# A minibinder against a Corynebacterium DNA-binding domain

The binder covered a surface with a hydrophobic and aromatic centre and acidic patches on either side. That surface belongs to a Corynebacterium protein containing a methylated-DNA-[protein]-cysteine S-methyltransferase DNA binding domain.

Target sequence: MVESLELSDATERVLQACERIPSGCVASYGEVGVQAGLGARQVGRIMREHGHLVCWWRVVRADGSSAVADRARAHWDEEGIAHDGERVDMRAHRFEWDG

Starting binder, 73 residues: PKTLLRRVHDGEIRTSEEMRRVVRRASRAERRQSLLMIDDYLAFFRRRGGKSEGEREVNRILRRVAGYLEDAL

Structure prediction before any mutation:
């Protein structure tokens, strides 16, 4: 082992925020961004690179839609997250951040 | 809490004893989720090419953990 697999501070903050979202709940990229001190666009970039390390299906757009809805549907179904195939029901499943 | 994949990535699970313990303590649902996430990640890693020694070690551990997960399911 000769190289570190360290994540940037920004990446670490995003992943940690995502790890706070429990099964059956979702949050928007903007909400994750508030927790991480980043804008939604930067959160989106980090999630594309490193999102596979977390339960990425729990992070969606503010309207409940997802660019990867095709991949997310099985996870939404397993966790009982209501959706119409394209959009999660945000009223029913939005995570309430403490803080 | 961290996913199993994240814990391996961060170096928290390194020995066969640690791997078996974590798999044994996971629920069936957690085992299934972890196996799917590990399989997806390893497919992603294979497509990238040009991996560091650290990344190769993580992948070696993940392949072993996946084996333990399959056996437990």
């Amino acid at each position: 082992m000769v190289e570190s697999l360290e994540l940037s501070d920004a990446t670490e903050r995003v992943l940690q925020a995502c790890e706070r979202i429990p099964s059956g709940c979702v949050a928007s990229y903007g909400e994750v961004g508030v927790q991480a001190g980043l804008g939604a666009r930067q959160v989106g970039r980090i999630m594309r690179e490193h999102g596979h390390l977390v339960c990425w299906w729990r992070v969606v757009r503010a309207d409940g839609s997802s660019a990867v809805a095709d991949r997310a549907r099985a996870h939404w179904d397993e966790e009982g997250i209501a959706h119409d195939g394209e959009r999660v029901d945000m009223r029913a499943h939005r995570f309430e951040w403490d803080g | 809490p961290k996913t199993l994949l994240r814990r391996v990535h961060d170096g928290e699970i390194r020995t066969s004893e640690e791997m078996r313990r974590v798999v044994r303590r996971a629920s069936r649902a957690e085992r299934r989720q972890s196996l799917l996430m590990i399989d997806d990640y390893l497919a992603f890693f294979r497509r990238r090419g040009g991996k560091s020694e650290g990344e190769r070690e993580v992948n070696r551990i993940l392949r072993r953990v996946a084996g333990y997960l399959e056996d437990a399911l």

At the start, the binder's N-terminal loop and helix 1 lay against target Leu5, Leu7 and Leu53 and reached Glu12 and Glu19. Helix 3 crossed target His52, Val54 and Trp57, pairing charges with Arg71 and Glu78.

Every structure and binding outcome here was computed, and none was measured. Each variant carried two substitutions in the binder and was compared with the template, the best design up to that point.

## 1. Positions 2 and 9

For Lys2 to Val with His9 to Phe, predicted affinity was sharply down. The variant could not be placed reliably on the target. Lys2 had only grazed target Glu19, whereas His9 had nestled against target Leu5, Leu7 and Leu53. This made His9 the likelier cause, perhaps because phenylalanine is larger and cannot hydrogen-bond.

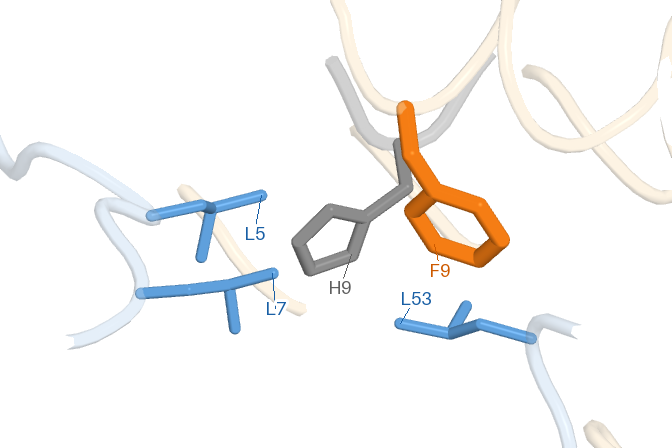
His9 to Phe on the template's pose near target Leu5, Leu7 and Leu53, with the old side chain gray, the new one orange and target residues blue. Throughout, dashed lines are the polar contacts of just the one model drawn; the description keeps to bonds found in a majority of the models.

## 2. Positions 6 and 57

With Arg6 to Tyr and Glu57 to Gln, the binder became a much looser predicted partner, with no dependable pose. Arg6 had formed salt bridges with target Glu12 and Glu19 while lying against Leu15 and Leu53. Binder Glu57 had no lasting contact, so the loss of arginine's charge and reach was the more plausible explanation.

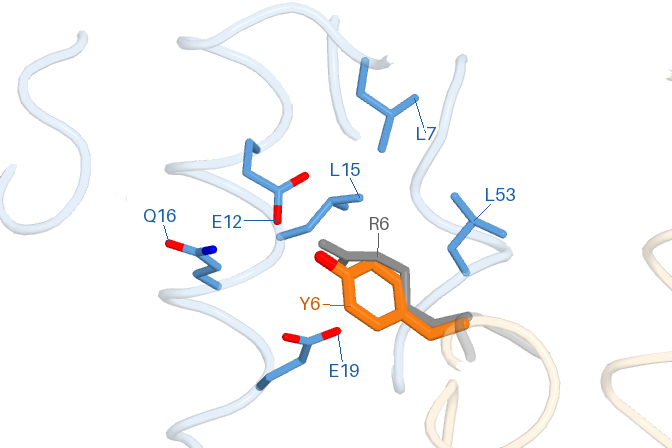
Arg6 to Tyr on the template's pose, with target Glu12, Leu15, Glu19 and Leu53.

## 3. Positions 2 and 36

The predicted binding call for Lys2 to Arg with Leu36 to Arg was a gain, and this variant became the template. Arg2 still only brushed target Glu19. Unlike the leucine, Arg36 reached the target, resting on His75 and pairing with Glu78, which probably helped. Binder Gln33 also gained a hydrogen bond to target Glu79, although Asp40 lost its salt bridge to target Arg71.

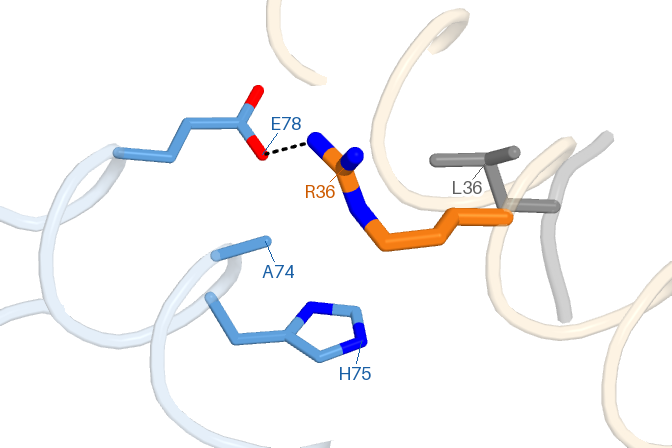
Leu36 to Arg, with target Ala74, His75 and Glu78.

## 4. Positions 2 and 5

Arg2 to Glu with Leu5 to Gly sent predicted affinity steeply down. No convincing pose emerged. Glycine removed a side chain that had rested on target Leu53, and it tends to destabilize helices. Glutamate brought negative charge near target Glu19. Either could have been responsible.

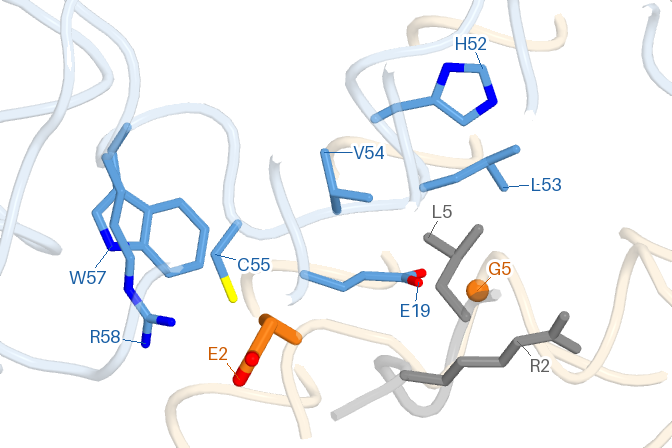
Arg2 to Glu and Leu5 to Gly on the template's pose, with target Glu19, His52 and Leu53.

## 5. Positions 55 and 59

Glu55 to Asp with Asn59 to Asp made a much tighter predicted partner, and both were carried forward. Their own contacts on helix 4 did not explain this: position 55 went from grazing target Leu5 to grazing Ser4, and position 59 stayed clear. Elsewhere, binder Leu5 reached target His52, while Asp40 settled against target Trp56 and recovered its salt bridge with Arg71, suggesting an indirect effect.

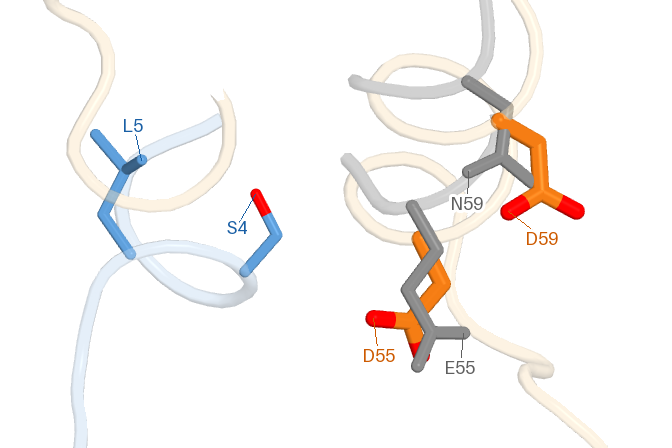
Glu55 to Asp and Asn59 to Asp, with target Ser4 and Leu5.

## 6. Positions 36 and 40

The call for Arg36 to Asn with Asp40 to Tyr was a large predicted loss. The pose became uncertain. Arg36 had lain along target Ala74 and His75 and paired with Glu78. Asp40 had touched target Trp56, paired with Arg71 and hydrogen-bonded to His75. Neither neutral replacement could form a salt bridge, so both may have contributed.

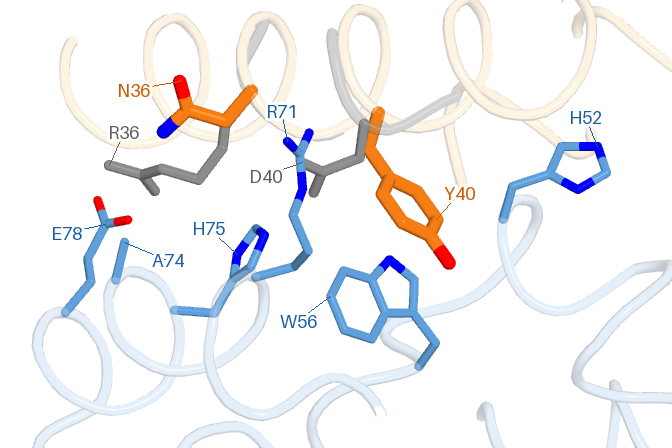
Arg36 to Asn and Asp40 to Tyr on the template's pose, with target Trp56, Arg71, His75 and Glu78.

## 7. Positions 6 and 33

For Arg6 to Val with Gln33 to Arg, predicted affinity fell a long way. Val6 kept only target Leu53, giving up both salt bridges and Leu15. Arg33 stayed on target Trp57 but lost the hydrogen bond to Glu79 and sat near Arg58, where repulsion was likely. Binder Thr3 and His9 also lost their contacts with target Val54 and Leu7, respectively.

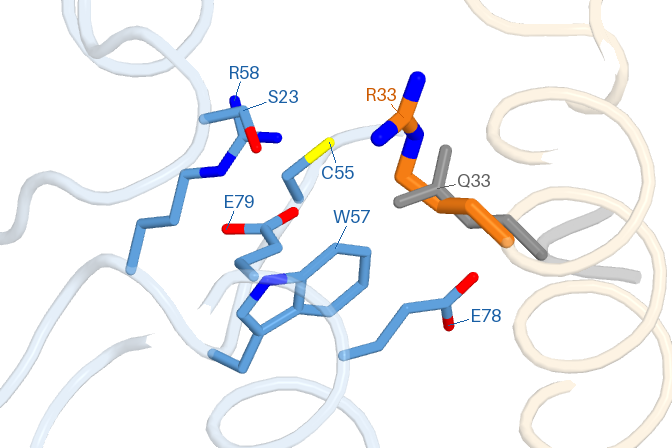
Gln33 to Arg, with target Trp57, Arg58 and Glu79.

## 8. Positions 37 and 48

Met37 to Leu with Arg48 to Ala left a far looser predicted partner. Leu37 touched target Trp57 as methionine had, while Ala48 lost the contact with target Glu49. Binder Arg2 gained a salt bridge to target Glu12, but Asp40 lost its own to Arg71. Branched leucine may have seated helix 3 differently, though the contacts explained little of so large a drop.

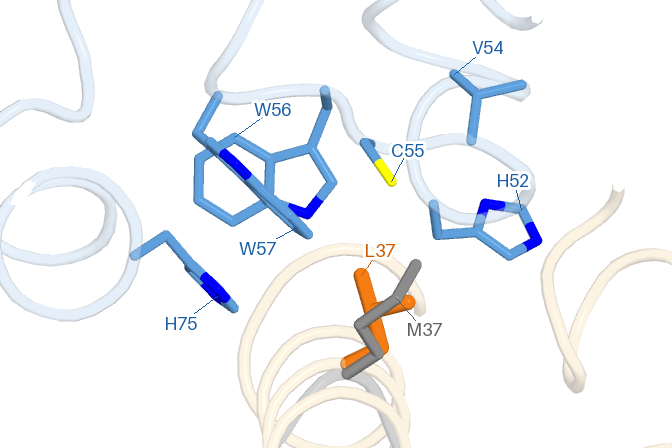
Met37 to Leu, with target Val54, Trp56 and Trp57.

## 9. Positions 48 and 54

The predicted call for Arg48 to Leu with Gly54 to Asn was essentially no change, so the template stayed. Leu48 let go of target Glu49, and Asn54 rested on target Leu5 where glycine had skimmed Met1 and Ser4. Binder Arg2 again paired with target Glu12. The Glu49 contact thus looked dispensable, pointing to Leu37 as the previous variant's weakness.

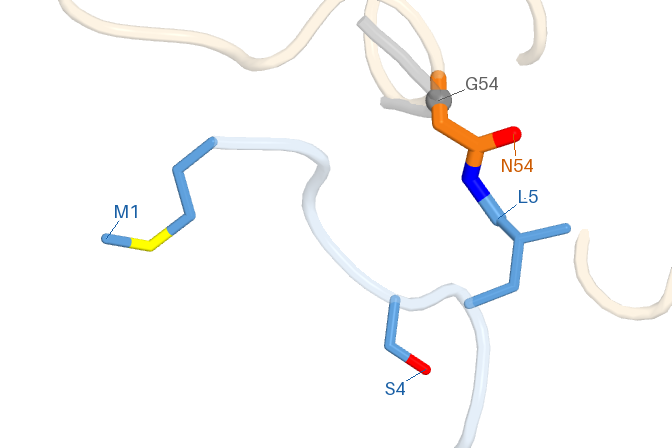
Gly54 to Asn, with target Met1, Ser4 and Leu5.

## 10. Positions 40 and 45

With Asp40 to Met and Phe45 to Met, predicted affinity dropped heavily. No trustworthy pose remained. Met40 could not reproduce aspartate's polar bonds to target Arg71 and His75. Met45 lacked the flat ring that had lain against target Arg48, Gly51, His52 and Trp56. The two effects could not be separated.

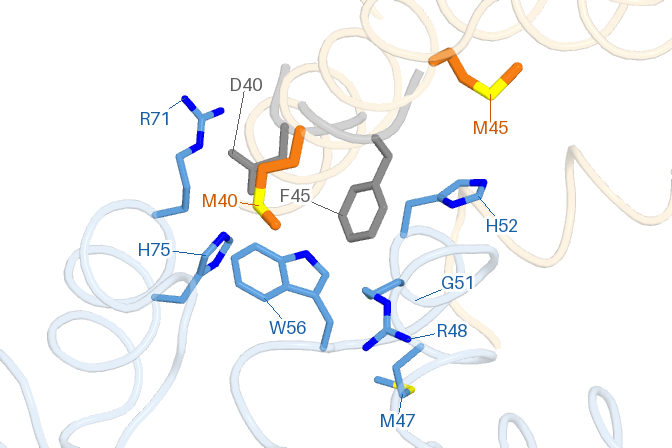
Asp40 to Met and Phe45 to Met on the template's pose, with target His52, Trp56, Arg71 and His75.

## 11. Positions 33 and 48

Gln33 to Met with Arg48 to Lys produced a tighter predicted partner, which became the template. Met33 gave up the hydrogen bond to target Glu79 but lay against Cys55 as well as Trp57, a plausible fit for a flexible nonpolar chain. Lys48 made no lasting contact. Binder Arg2 paired with target Glu12, but that bridge had also appeared in variants 8 and 9 without an overall gain.

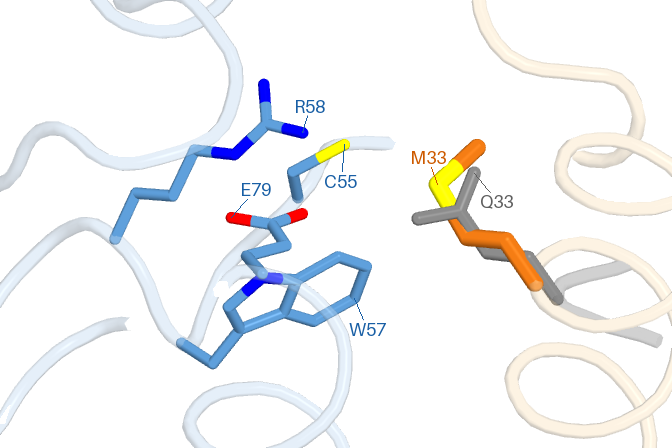
Gln33 to Met, with target Cys55, Trp57 and Glu79.

## 12. Positions 32 and 45

The call for Arg32 to Tyr with Phe45 to His was a heavy predicted loss. Tyr32 merely brushed target Glu78, where arginine had made a salt bridge. Phe45 had packed against target His52, Trp56 and Val68, but the smaller, more polar histidine only grazed His52. Binder Asp40 and Phe44 lost packing too, suggesting that this stretch of helix 3 had loosened.

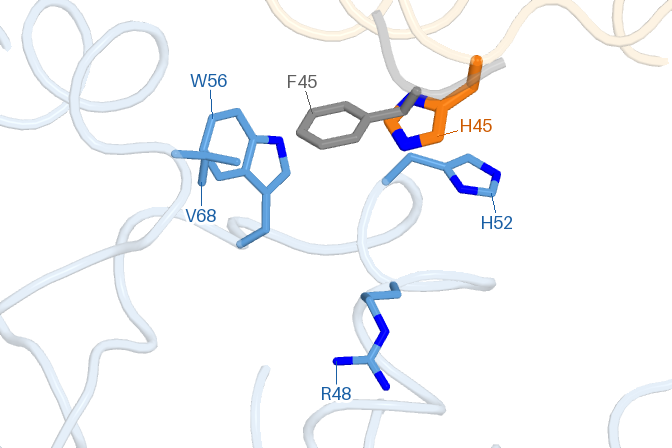
Phe45 to His, with target His52, Trp56 and Val68.

## 13. Positions 10 and 40

For Asp10 to Met with Asp40 to Phe, predicted affinity was far lower. Position 10 lost only a glancing contact with target Met1. Phe40 leaned on target His52 and Arg71, but the Arg71 salt bridge, His75 hydrogen bond and Trp56 contact were gone. A bulky ring seemed a poor replacement for a small acid in this polar site.

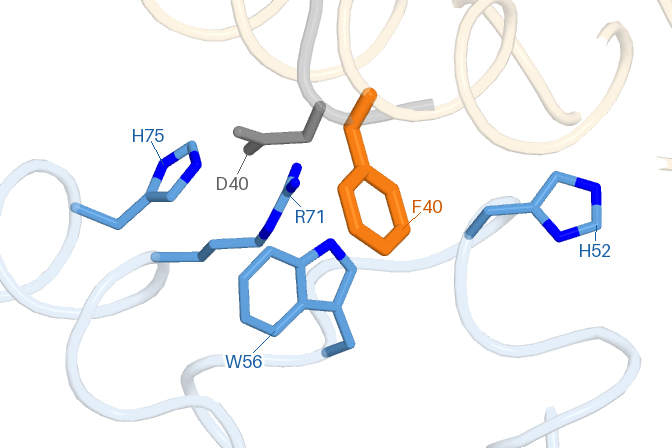
Asp40 to Phe, with target His52, Trp56, Arg71 and His75.

## 14. Positions 9 and 32

His9 to Gln with Arg32 to Glu gave a much looser predicted partner that could not be docked with confidence. His9 had hydrogen-bonded to the backbone of target Leu5 while packing against Leu5, Leu7 and Leu53. Glutamine can hydrogen-bond but has no ring. Glu32 probably added repulsion by replacing the partner of target Glu78 with a like charge.

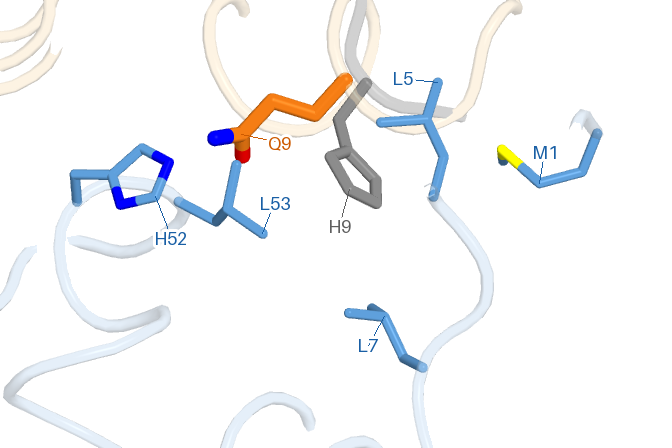
His9 to Gln on the template's pose, with target Leu5, Leu7 and Leu53.

## 15. Positions 33 and 44

The predicted call for Met33 to Gln with Phe44 to Leu was a large loss. The binder shifted, position 33 left target Cys55 and Trp57, and position 44 left target Val68 and Arg71. The salt bridges of binder Arg2 and Arg32 also broke. Earlier templates had accommodated Gln33, so losing the Phe44 ring was the likelier trigger.

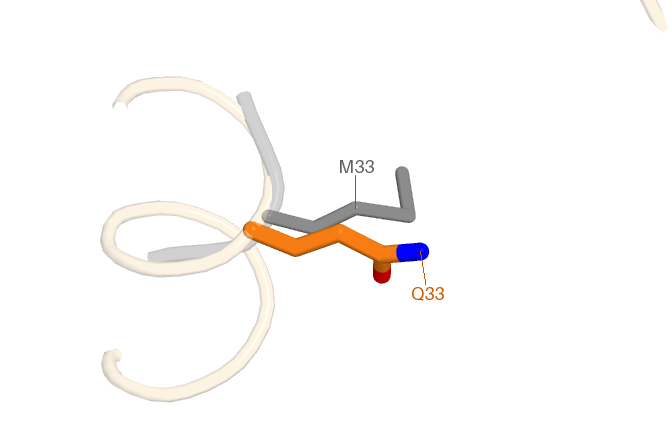
Met33 to Gln, with the old binder laid onto the new pose and no target residue near enough to draw.

## 16. Positions 44 and 45

With Phe44 to Tyr and Phe45 to Trp, predicted affinity was down. Tyr44 kept target Arg71, and Trp45 kept His52 and Trp56 while adding Arg48 and Gly51 of the target. Both lost target Val68. Retaining aromatic rings may have made this drop milder than the others at these positions, but the larger rings apparently fitted less well.

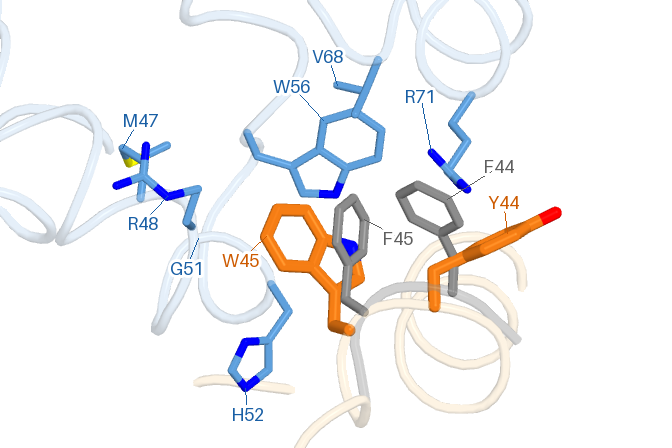
Phe44 to Tyr and Phe45 to Trp, with target His52, Trp56, Val68 and Arg71.

## 17. Positions 9 and 40

His9 to Val with Asp40 to Tyr made a far looser predicted partner. No reliable pose was found. Valine could not supply histidine's hydrogen bond to the backbone of target Leu5, and tyrosine could not form a salt bridge with target Arg71. Both positions had featured in earlier losses, so neither could be singled out.

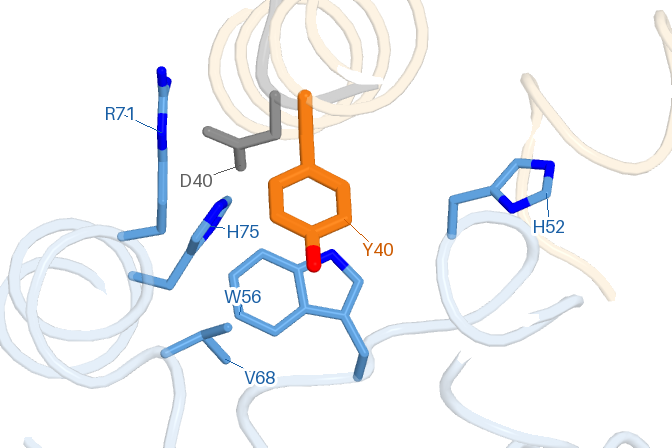
Asp40 to Tyr on the template's pose, with target Trp56, Arg71 and His75.

## 18. Positions 5 and 32

The call for Leu5 to Val with Arg32 to Val was a steep predicted loss. The shorter Val5 kept target Leu53 but no longer reached His52, and Val32 lost target Glu78 entirely. Binder Asp40 traded its hydrogen bond to target His75 for one to Trp56, and Phe44 moved from target Val68 to His52. These rearrangements apparently did not compensate.

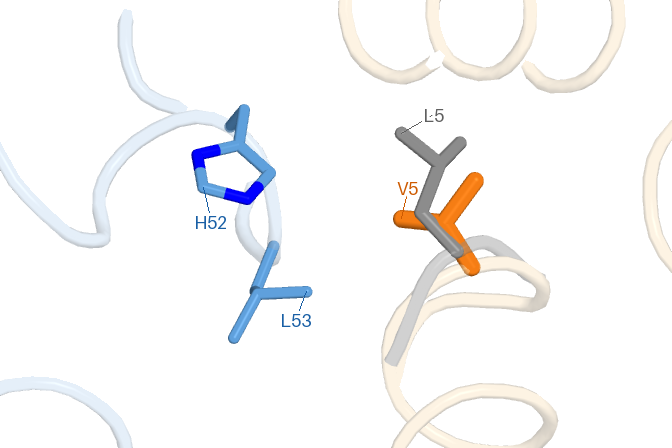
Leu5 to Val, with target His52 and Leu53.

## The best design

Variant 11 was the best overall, with a confidently modelled interface and much stronger predicted binding than the start. It carried Lys2 to Arg, Gln33 to Met, Leu36 to Arg, Arg48 to Lys, Glu55 to Asp and Asn59 to Asp.

Final sequence: PRTLLRRVHDGEIRTSEEMRRVVRRASRAERRMSLRMIDDYLAFFRRKGGKSEGDREVDRILRRVAGYLEDAL

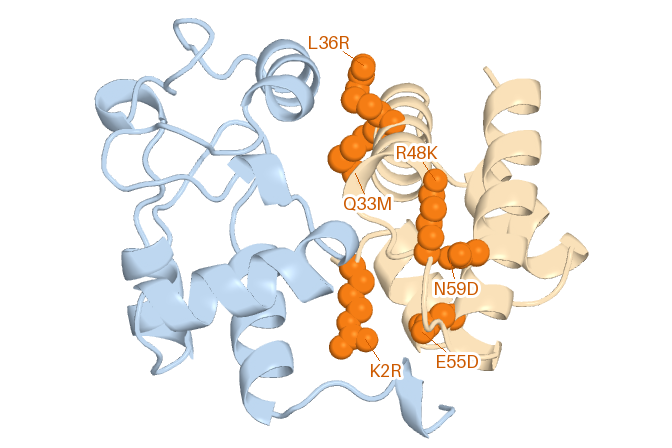
The final complex, with the target pale blue, the binder pale orange and side chains that differ from the start as orange spheres.

## What this target wants

Substitutions always came in pairs, so preferences at single positions remain inferences.

At the binder's N-terminal end, the predictions favored long basic side chains at positions 2 and 6, facing target Glu12 and, for Arg6, Glu19. They also favored leucine at 5 against target His52 and Leu53, and a small hydrogen-bonding ring, histidine, at 9.

On helix 3, they favored arginines at 32 and 36 near target Glu78 and His75, flexible methionines at 33 and 37 on target Trp57, and aspartate at 40 by target Arg71 and His75. Phenylalanines at 44 and 45 suited the patch around target Val68. Position 48 appeared tolerant, and the aspartate pair at 55 and 59 was favored despite scant direct contact.

The predictions argued against removing the charges at 6, 32 and 40, placing like charges near target Arg58 or Glu78, shortening Leu5, and replacing His9 or either phenylalanine.